Interviewer: The target is a Peptidase M15A C-terminal domain-containing protein from Betaproteobacteria, possibly just one domain of it, and the binder is a nanobody of 121 residues.

Target sequence: MNTSPQLSPHFSLREFTASQTAALYNIDNSLPVNMLENAAYTCEQLEKVRAILGNNPLIITSGWRNPALNKAVGGSASSDHATARAVDIRCPKFGTARTIARTLAASNIEFDQLILESPTLPSAWVHIGFRKGANRRQVLTKFAGNKTYFAGIK

Starting design: EVQLVESGGGLVQAGGFLRLSCELRGSTLGNAYMAWFRQAPGKEREFVAGMDEGTRYAEFVKGRFTISRDNAKSTVYLQMSSLKPEDTAIYFCARENTDPNLSPGAPLFYWGRGTQVTVSS

Backbone model:
């Protein structure tokens, strides 16, 4: 059994906080106690995402980011990753980032933002964030090297 | 106006089969993502099958359903076999809104009204 605590049936604290950038720069990206409620809620929503995507394993490429890590990856100061309310995911057994984004946008799952990131690259991913009681269901596309967020799934 | 009309639902015994149809009016299928979702009473709407350049299925399908399309008839199908009581639901067809000038308030998907599938034991 994995020794990391579970935040939800399929998602562990380790995978929500793991970061290659944190390891490279010796950043302690441990989840503080005051973020635990947000992390648990986010992972609870990820269980719904997982089910919508056919119960295929989700790969969390980025979840919680403490301030040092968020700066190191070039994240916005207002990033929902910095409050444990967002994750970057892939699900290769289900499909591409574009197909994932299309499927989630068609579902009735409540989310704040759903962003298709870098869809022209093999490294494309989906960013999904949750703001309990304040979700916008905003669907956007962001291309690598472009500052503009486009409405919808491009 | 884009309109989706589902048909082919009904009552069937467990182990039976149905073919659902979703006719698109007011546009062509084109390259649009087409999907089937279902909703049982008291449950959230859940993904069943989707189609763009390839096909995708929810894990619970386990090879029992096949999504397909006929572009000449502007129709998407869900061929259902080995039906189980837990497949009982309203089945909805969805088509991606492919408007290149999509405004923030416009729908991302067009939906049909659904067709009831009831599987008795």
């Amino acid at each position: 059994m994995n020794t990391s605590p579970q935040l939800s049936p399929h998602f562990s604290l380790r995978e929500f906080t793991a970061s290659q950038t944190a390891a490279l720069y010796n950043i302690d990206n441990s989840l503080p106690v005051n973020m635990l409620e947000n992390a648990a809620y986010t992972c609870e929503q990820l269980e719904k995402v997982r089910a919508i995507l056919g119960n295929n394993p989700l790969i969390i490429t980025s979840g919680w980011r403490n301030p040092a890590l968020n700066k190191a990856v070039g994240g916005s100061a207002s990033s929902d990753h910095a409050t444990a309310r967002a994750v970057d995911i892939r699900c290769p057994k289900f499909g591409t980032a574009r197909t994932i984004a299309r499927t989630l946008a068609a579902s009735n799952i409540e989310f704040d933002q759903l962003i298709l990131e870098s869809p022209t690259l093999p490294s494309a991913w989906v960013h999904i964030g949750f703001r309990k009681g304040a979700n916008r269901r905003q669907v956007l596309t962001k291309f690598a090297g472009n500052k503009t967020y486009f409405a919808g799934i491009k | 106006e884009v309109q989706l009309v589902e048909s082919g639902g009904g009552l069937v015994q467990a182990g039976g089969f149905l073919r659902l149809s979703c006719e698109l009016r007011g546009s062509t299928l084109g390259n649009a993502y087409m999907a089937w979702f279902r909703q049982a009473p008291g449950k959230e709407r859940e993904f069943v099958a989707g189609m763009d350049e390839g096909t995708r299925y929810a894990e619970f399908v386990k090879g029992r359903f096949t999504i397909s399309r006929d572009n000449a008839k502007s129709t998407v199908y869900l061929q259902m076999s080995s039906l189980k009581p837990e497949d009982t639901a309203i089945y909805f067809c969805a088509r991606e809104n492919t408007d290149p000038n999509l405004s923030p308030g416009a729908p991302l998907f067009y939906w049909g009204r659904g067709t009831q599938v009831t599987v008795s034991s």

How does the starting design sit on the target?

Designer: It has no position that the prediction can settle on. Every structure and binding effect we discuss is computed, and none is measured. Residues are numbered sequentially along each chain, with no antibody scheme, and CDR1, CDR2 and CDR3 are the nanobody's variable loops. Each step is compared with the running best, which for now is the starting design.

Interviewer: The first step is E96I, in the binder's CDR3. What does it do?

Designer: It is predicted to weaken binding. An acidic side chain becomes a branched, hydrophobic one, but neither version has a reliable pose, so there are no contacts to explain the drop. We keep E96.

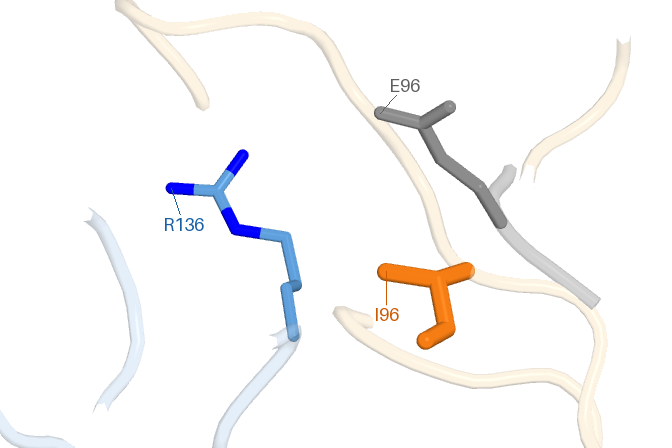
E96I near target R136, with the old binder laid onto the new pose, the old side chain in gray, the new one in orange and target residues in blue. These views use one predicted model apiece and draw its polar contacts as dashes; only those that persist from model to model count as bonds in the text.

Interviewer: What about R56N/E59D/L102A/L108Y, spread over CDR2 and CDR3?

Designer: That variant is a poorer predicted binder. It removes a positive charge, shortens an acid, trims one leucine and turns another into an aromatic. Its placement stays uncertain, and with the swaps made together, none can be singled out. The starting design stands.

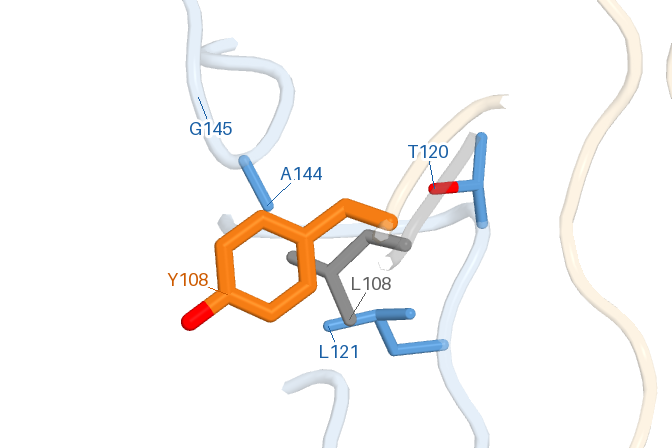
L108Y with target T120, L121, A144 and G145, the old binder laid onto the new pose.

Interviewer: And D52E alone, in CDR2?

Designer: Predicted binding weakens. Glutamate keeps the negative charge and carries it one carbon farther from the backbone. Without a dependable pose before or after, I can't say why that hurts. D52 stays.

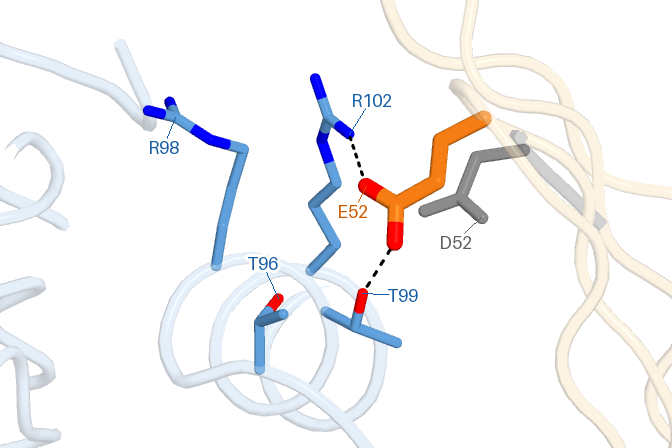
D52E with target T96, R98, T99 and R102.

Interviewer: How does R56Y/A58D/D99E/L102E fare?

Designer: It makes a poorer predicted binder than the starting design. CDR2 and CDR3 both become more negative, and CDR2 gains an aromatic ring. The nanobody still finds no definite site, so contacts offer no explanation, and the set is dropped.

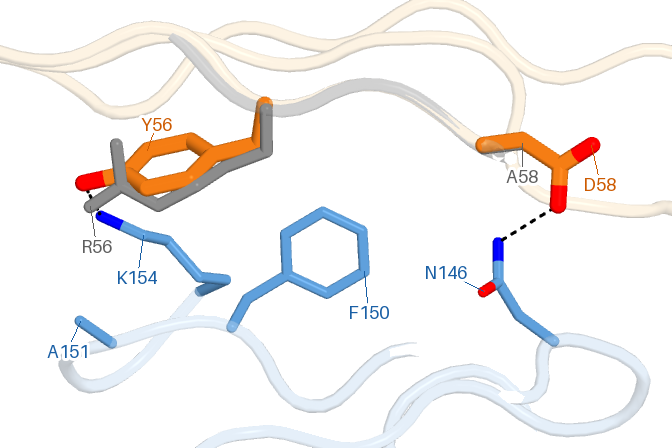
R56Y/A58D with target N146, F150, A151 and K154, the old binder laid onto the new pose.

Interviewer: Suppose the charge moves the other way, with Y33K/A58T/E96K/F109Y?

Designer: This set is also predicted to weaken binding. It puts lysines in CDR1 and CDR3, reversing the charge at 96, and adds hydroxyl groups at 58 and 109. The pose remains unresolved and the cause unclear. The starting design is still the running best.

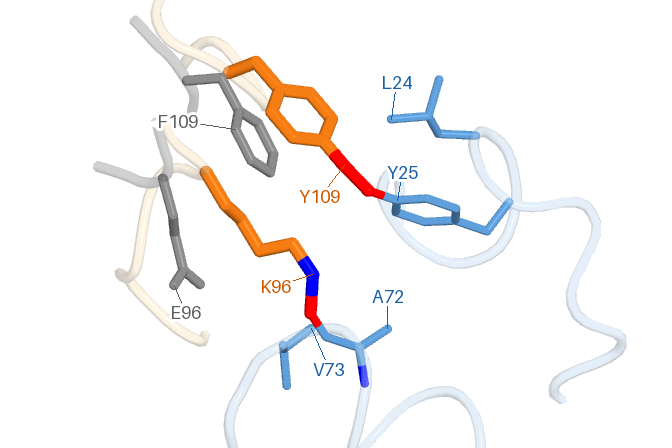
F109Y/E96K with target L24, Y25, A72 and V73, the old binder laid onto the new pose.

Interviewer: What happens with Y33W by itself, in CDR1?

Designer: It is predicted to strengthen binding greatly, and the nanobody now takes up a well-defined position. Where Y33 had no contacts we could trust, W33 lies against target R102, T103 and A106, along one face of a helix.

Tryptophan's double ring is broader than tyrosine's single one. I infer that it suits a patch made of a small alanine, a threonine and the long stem of an arginine, covering enough of it to anchor the binder. Y33W is carried forward as the running best.

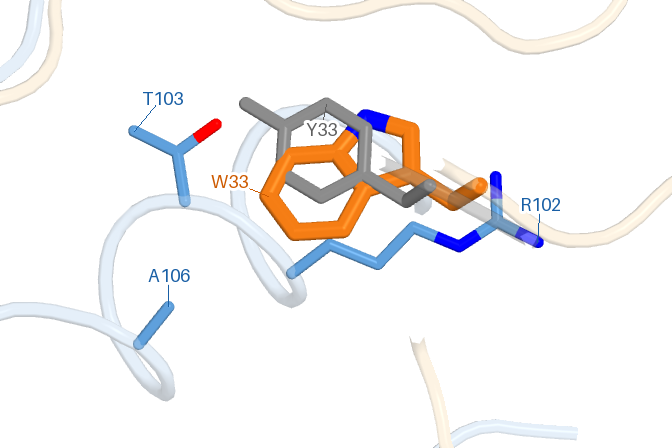
Y33W with target R102, T103 and A106.

Interviewer: On that design, what does E59L do in CDR2?

Designer: The result is a poorer predicted binder. Binder E59 rests against G54 in a target loop, whereas L59 only grazes target G54 and N56. In this setting the leucine probably gives up a polar side chain without burying enough of itself in return. We keep E59.

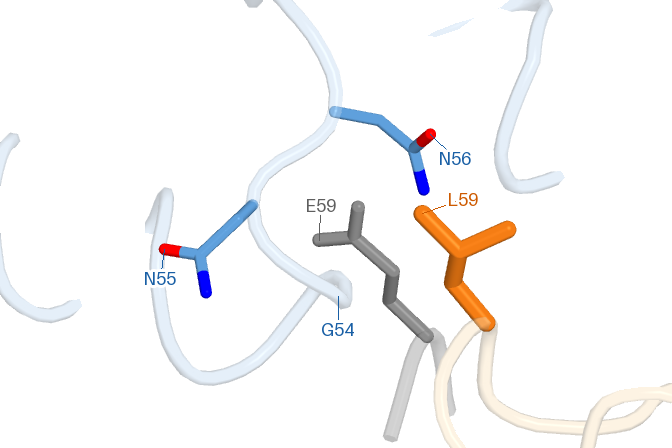
E59L with target G54, N55 and N56.

Interviewer: And D52E, now with W33 present?

Designer: Again it is predicted to weaken binding, and this time the contacts suggest why. Binder D52 makes a hydrogen bond to target T99 and a salt bridge, a pairing of opposite charges, with target R102. E52 keeps the salt bridge but loses the hydrogen bond. The longer arm seems able to meet a flexible arginine while missing the short threonine. D52 is retained.

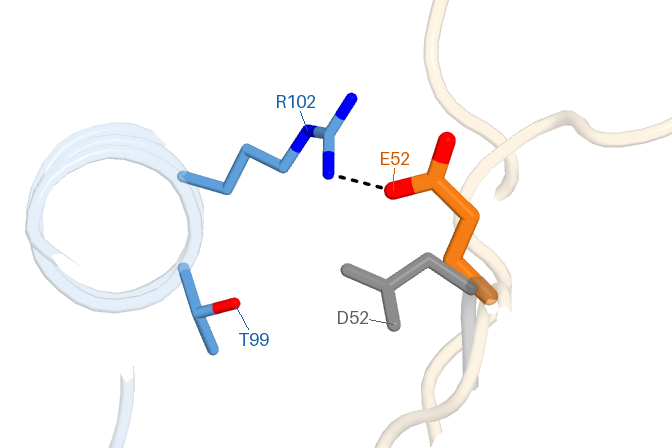
D52E with target T99 and R102.

Interviewer: What comes of putting a tryptophan in CDR3, with E96W?

Designer: Predicted binding weakens sharply. Binder E96 forms a salt bridge with target R102, and with W96 the whole pose becomes uncertain. The swap removes the arginine's charged partner and adds considerable bulk, and either could matter. Isoleucine, and lysine within a set, also fared worse here, which fits a preference for an acid, though those designs had no settled pose. E96 stays.

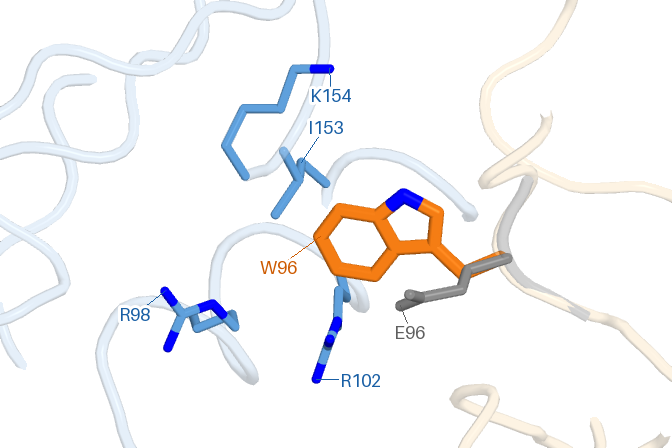
E96W with target R98, R102, I153 and K154, the variant laid onto the earlier design's pose.

Interviewer: What about F109L, also in CDR3?

Designer: It is a much poorer predicted binder. Binder F109 presses against target R102, A105 and A106, on the same helix as W33, and with leucine the nanobody no longer has a clear placement. Leucine is hydrophobic too, so the likely loss is the size and flat shape of the ring. The swap is discarded.

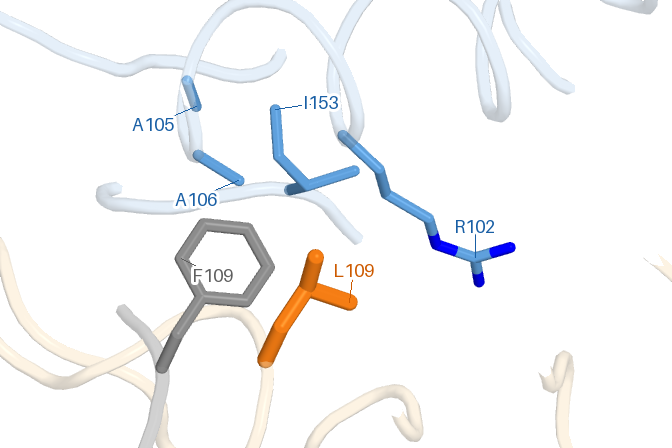
F109L with target R102, A105, A106 and I153.

Interviewer: And F109A at the same position?

Designer: That too is predicted to weaken binding by a large margin, and the pose is again lost. Alanine leaves only a methyl group where the ring covered R102, A105 and A106. Both substitutions suggest that the target's small alanines leave room the binder has to fill. The running best remains the Y33W design.

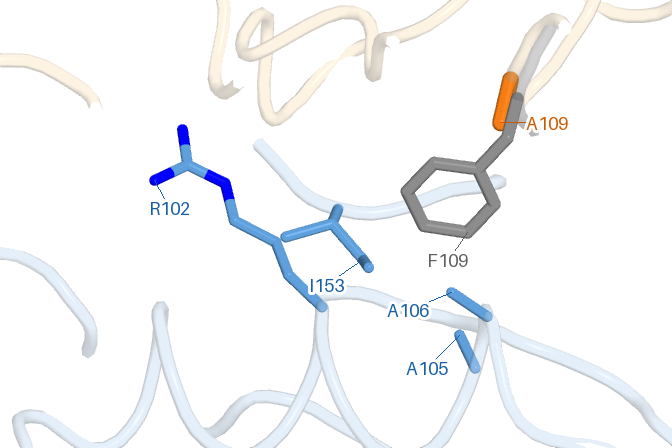
F109A with target R102, A105, A106 and I153, the variant laid onto the earlier design's pose.

Interviewer: How does the combination W33F/R56S/P100S/L108F do?

Designer: It gives a far poorer predicted binder, with no trustworthy pose. Every swapped residue had a role. Binder W33 covered the helix, and R56 hydrogen-bonded to the backbone of target F94 while touching G95. The backbone of binder P100 hydrogen-bonded to target K154, and L108 leaned on target V139.

Shrinking W33 to a single ring is a plausible cause, given how tyrosine compares with tryptophan there, but this step doesn't isolate it. None of these swaps is kept.

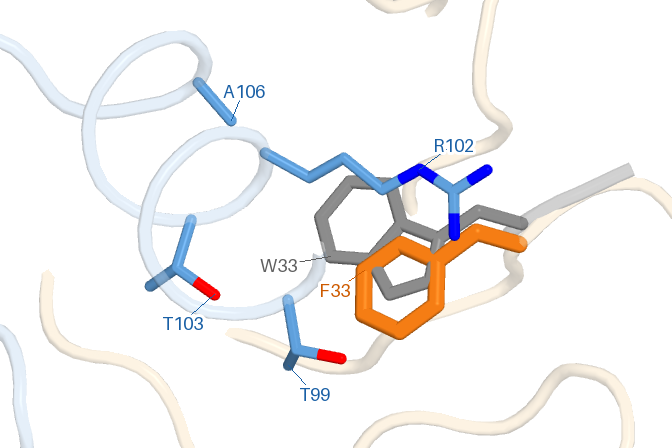
W33F with target T99, R102, T103 and A106.

Interviewer: What is the effect of R56F/A58G/E96D/N101E, across CDR2 and CDR3?

Designer: Together they are predicted to strengthen binding. Binder F56 gives up the arginine's hydrogen bond to the F94 backbone and its contact with G95, and instead settles against target F94 and T99. An aromatic neighbour and a threonine methyl are reasonable company for a phenyl ring. Binder D96 keeps the salt bridge with target R102 and now also packs against it.

The other swaps lie at the margins. Binder A58 had no consistent contact, and G58 just brushes target G54. Binder N101 only skimmed target K154, and E101 has no lasting partner. Elsewhere, W33 gains a hydrogen bond to target T103, while D52 loses its salt bridge with R102.

The contacts make F56 and D96 tempting explanations, but no swap can take the credit alone. The whole set joins Y33W in the running best.

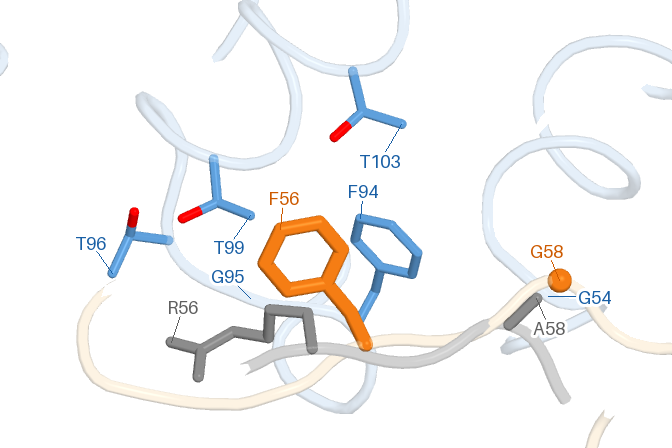
R56F/A58G with target G54, F94, G95, T96, T99 and T103.

Interviewer: What does E59L do in this background?

Designer: Here it yields a better predicted binder. Binder E59 now lies against target G54 and N55, with a hydrogen bond to N55. L59 loses that bond but stays packed against both residues.

Earlier, leucine hardly reached this loop. My inference is that the intervening swaps, perhaps the neighbouring ones at 56 and 58, let it sit closer, where covering the loop is worth more than an exposed hydrogen bond. A swap's value can depend on what surrounds it. E59L is carried forward.

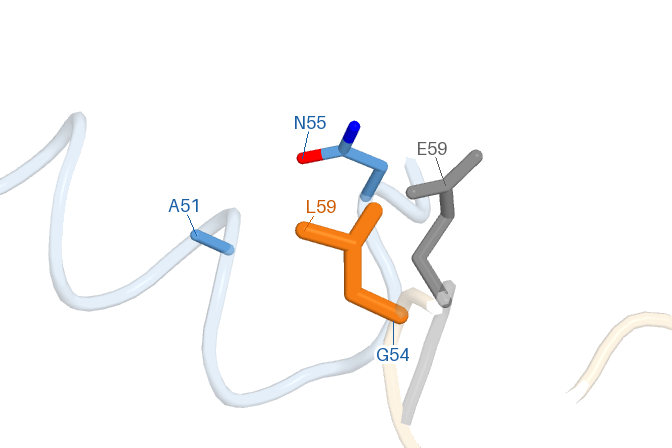
E59L with target A51, G54 and N55.

Interviewer: And L108Y on its own, in CDR3?

Designer: It is predicted to weaken binding substantially. Binder L108 sits against V139 on a target strand, and Y108 keeps that contact while also reaching target G152. The contacts alone don't explain the drop. The larger, more polar ring may fit poorly beside the valine, and the earlier sets with an aromatic at 108 also did worse, though other swaps cloud those results. L108 stays.

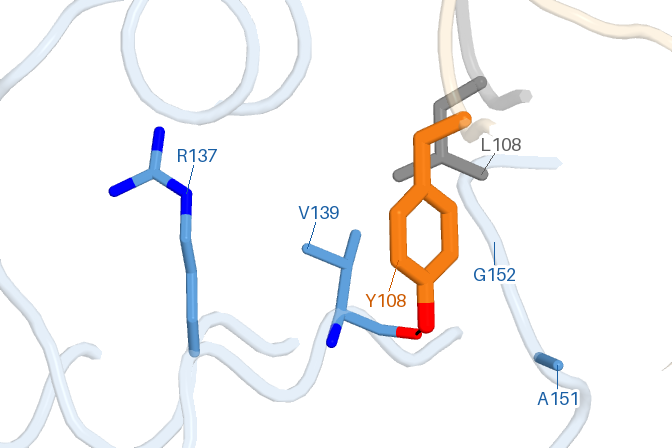
L108Y with target R137, V139, A151 and G152.

Interviewer: Which design is best overall?

Designer: The one carrying Y33W/R56F/A58G/E59L/E96D/N101E. It is a far better predicted binder than the starting design, and its interface is modelled with confidence.

Final design: EVQLVESGGGLVQAGGFLRLSCELRGSTLGNAWMAWFRQAPGKEREFVAGMDEGTFYGLFVKGRFTISRDNAKSTVYLQMSSLKPEDTAIYFCARDNTDPELSPGAPLFYWGRGTQVTVSS

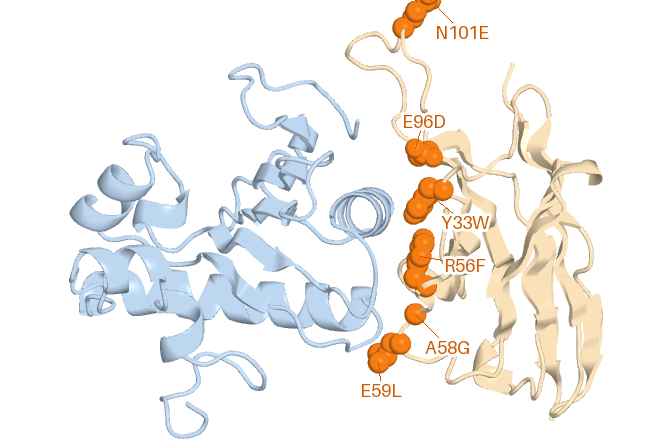
The whole final complex, with the target in pale blue, the binder in pale orange and the side chains that differ from the start as orange spheres.

Interviewer: So what does this target want from a binder?

Designer: The predictions favor aromatic cover on the target helix running through T99, R102, T103, A105 and A106. Tryptophan at binder 33 and phenylalanine at 109 have the clearest support. Beside them, the predictions favor short acids, with D96 pairing with target R102 and D52 hydrogen-bonding to target T99.

Around that core, they favor hydrophobic side chains: F56 against target F94 and T99, L108 against V139, and L59 against G54 and N55, provided the surrounding loop lets it reach.

The nanobody's framework also contributes, though no swap tests it. Binder F37 meets target A106 and S107, F47 meets F94 and T103, and W111 meets A106. Binder R45 hydrogen-bonds to target N108 and the backbone of A106.

The changes to avoid, on these predictions, are a smaller ring at binder 33, leucine or alanine at 109, a longer acid at 52, a bulky uncharged replacement for the acid at 96, and tyrosine at 108.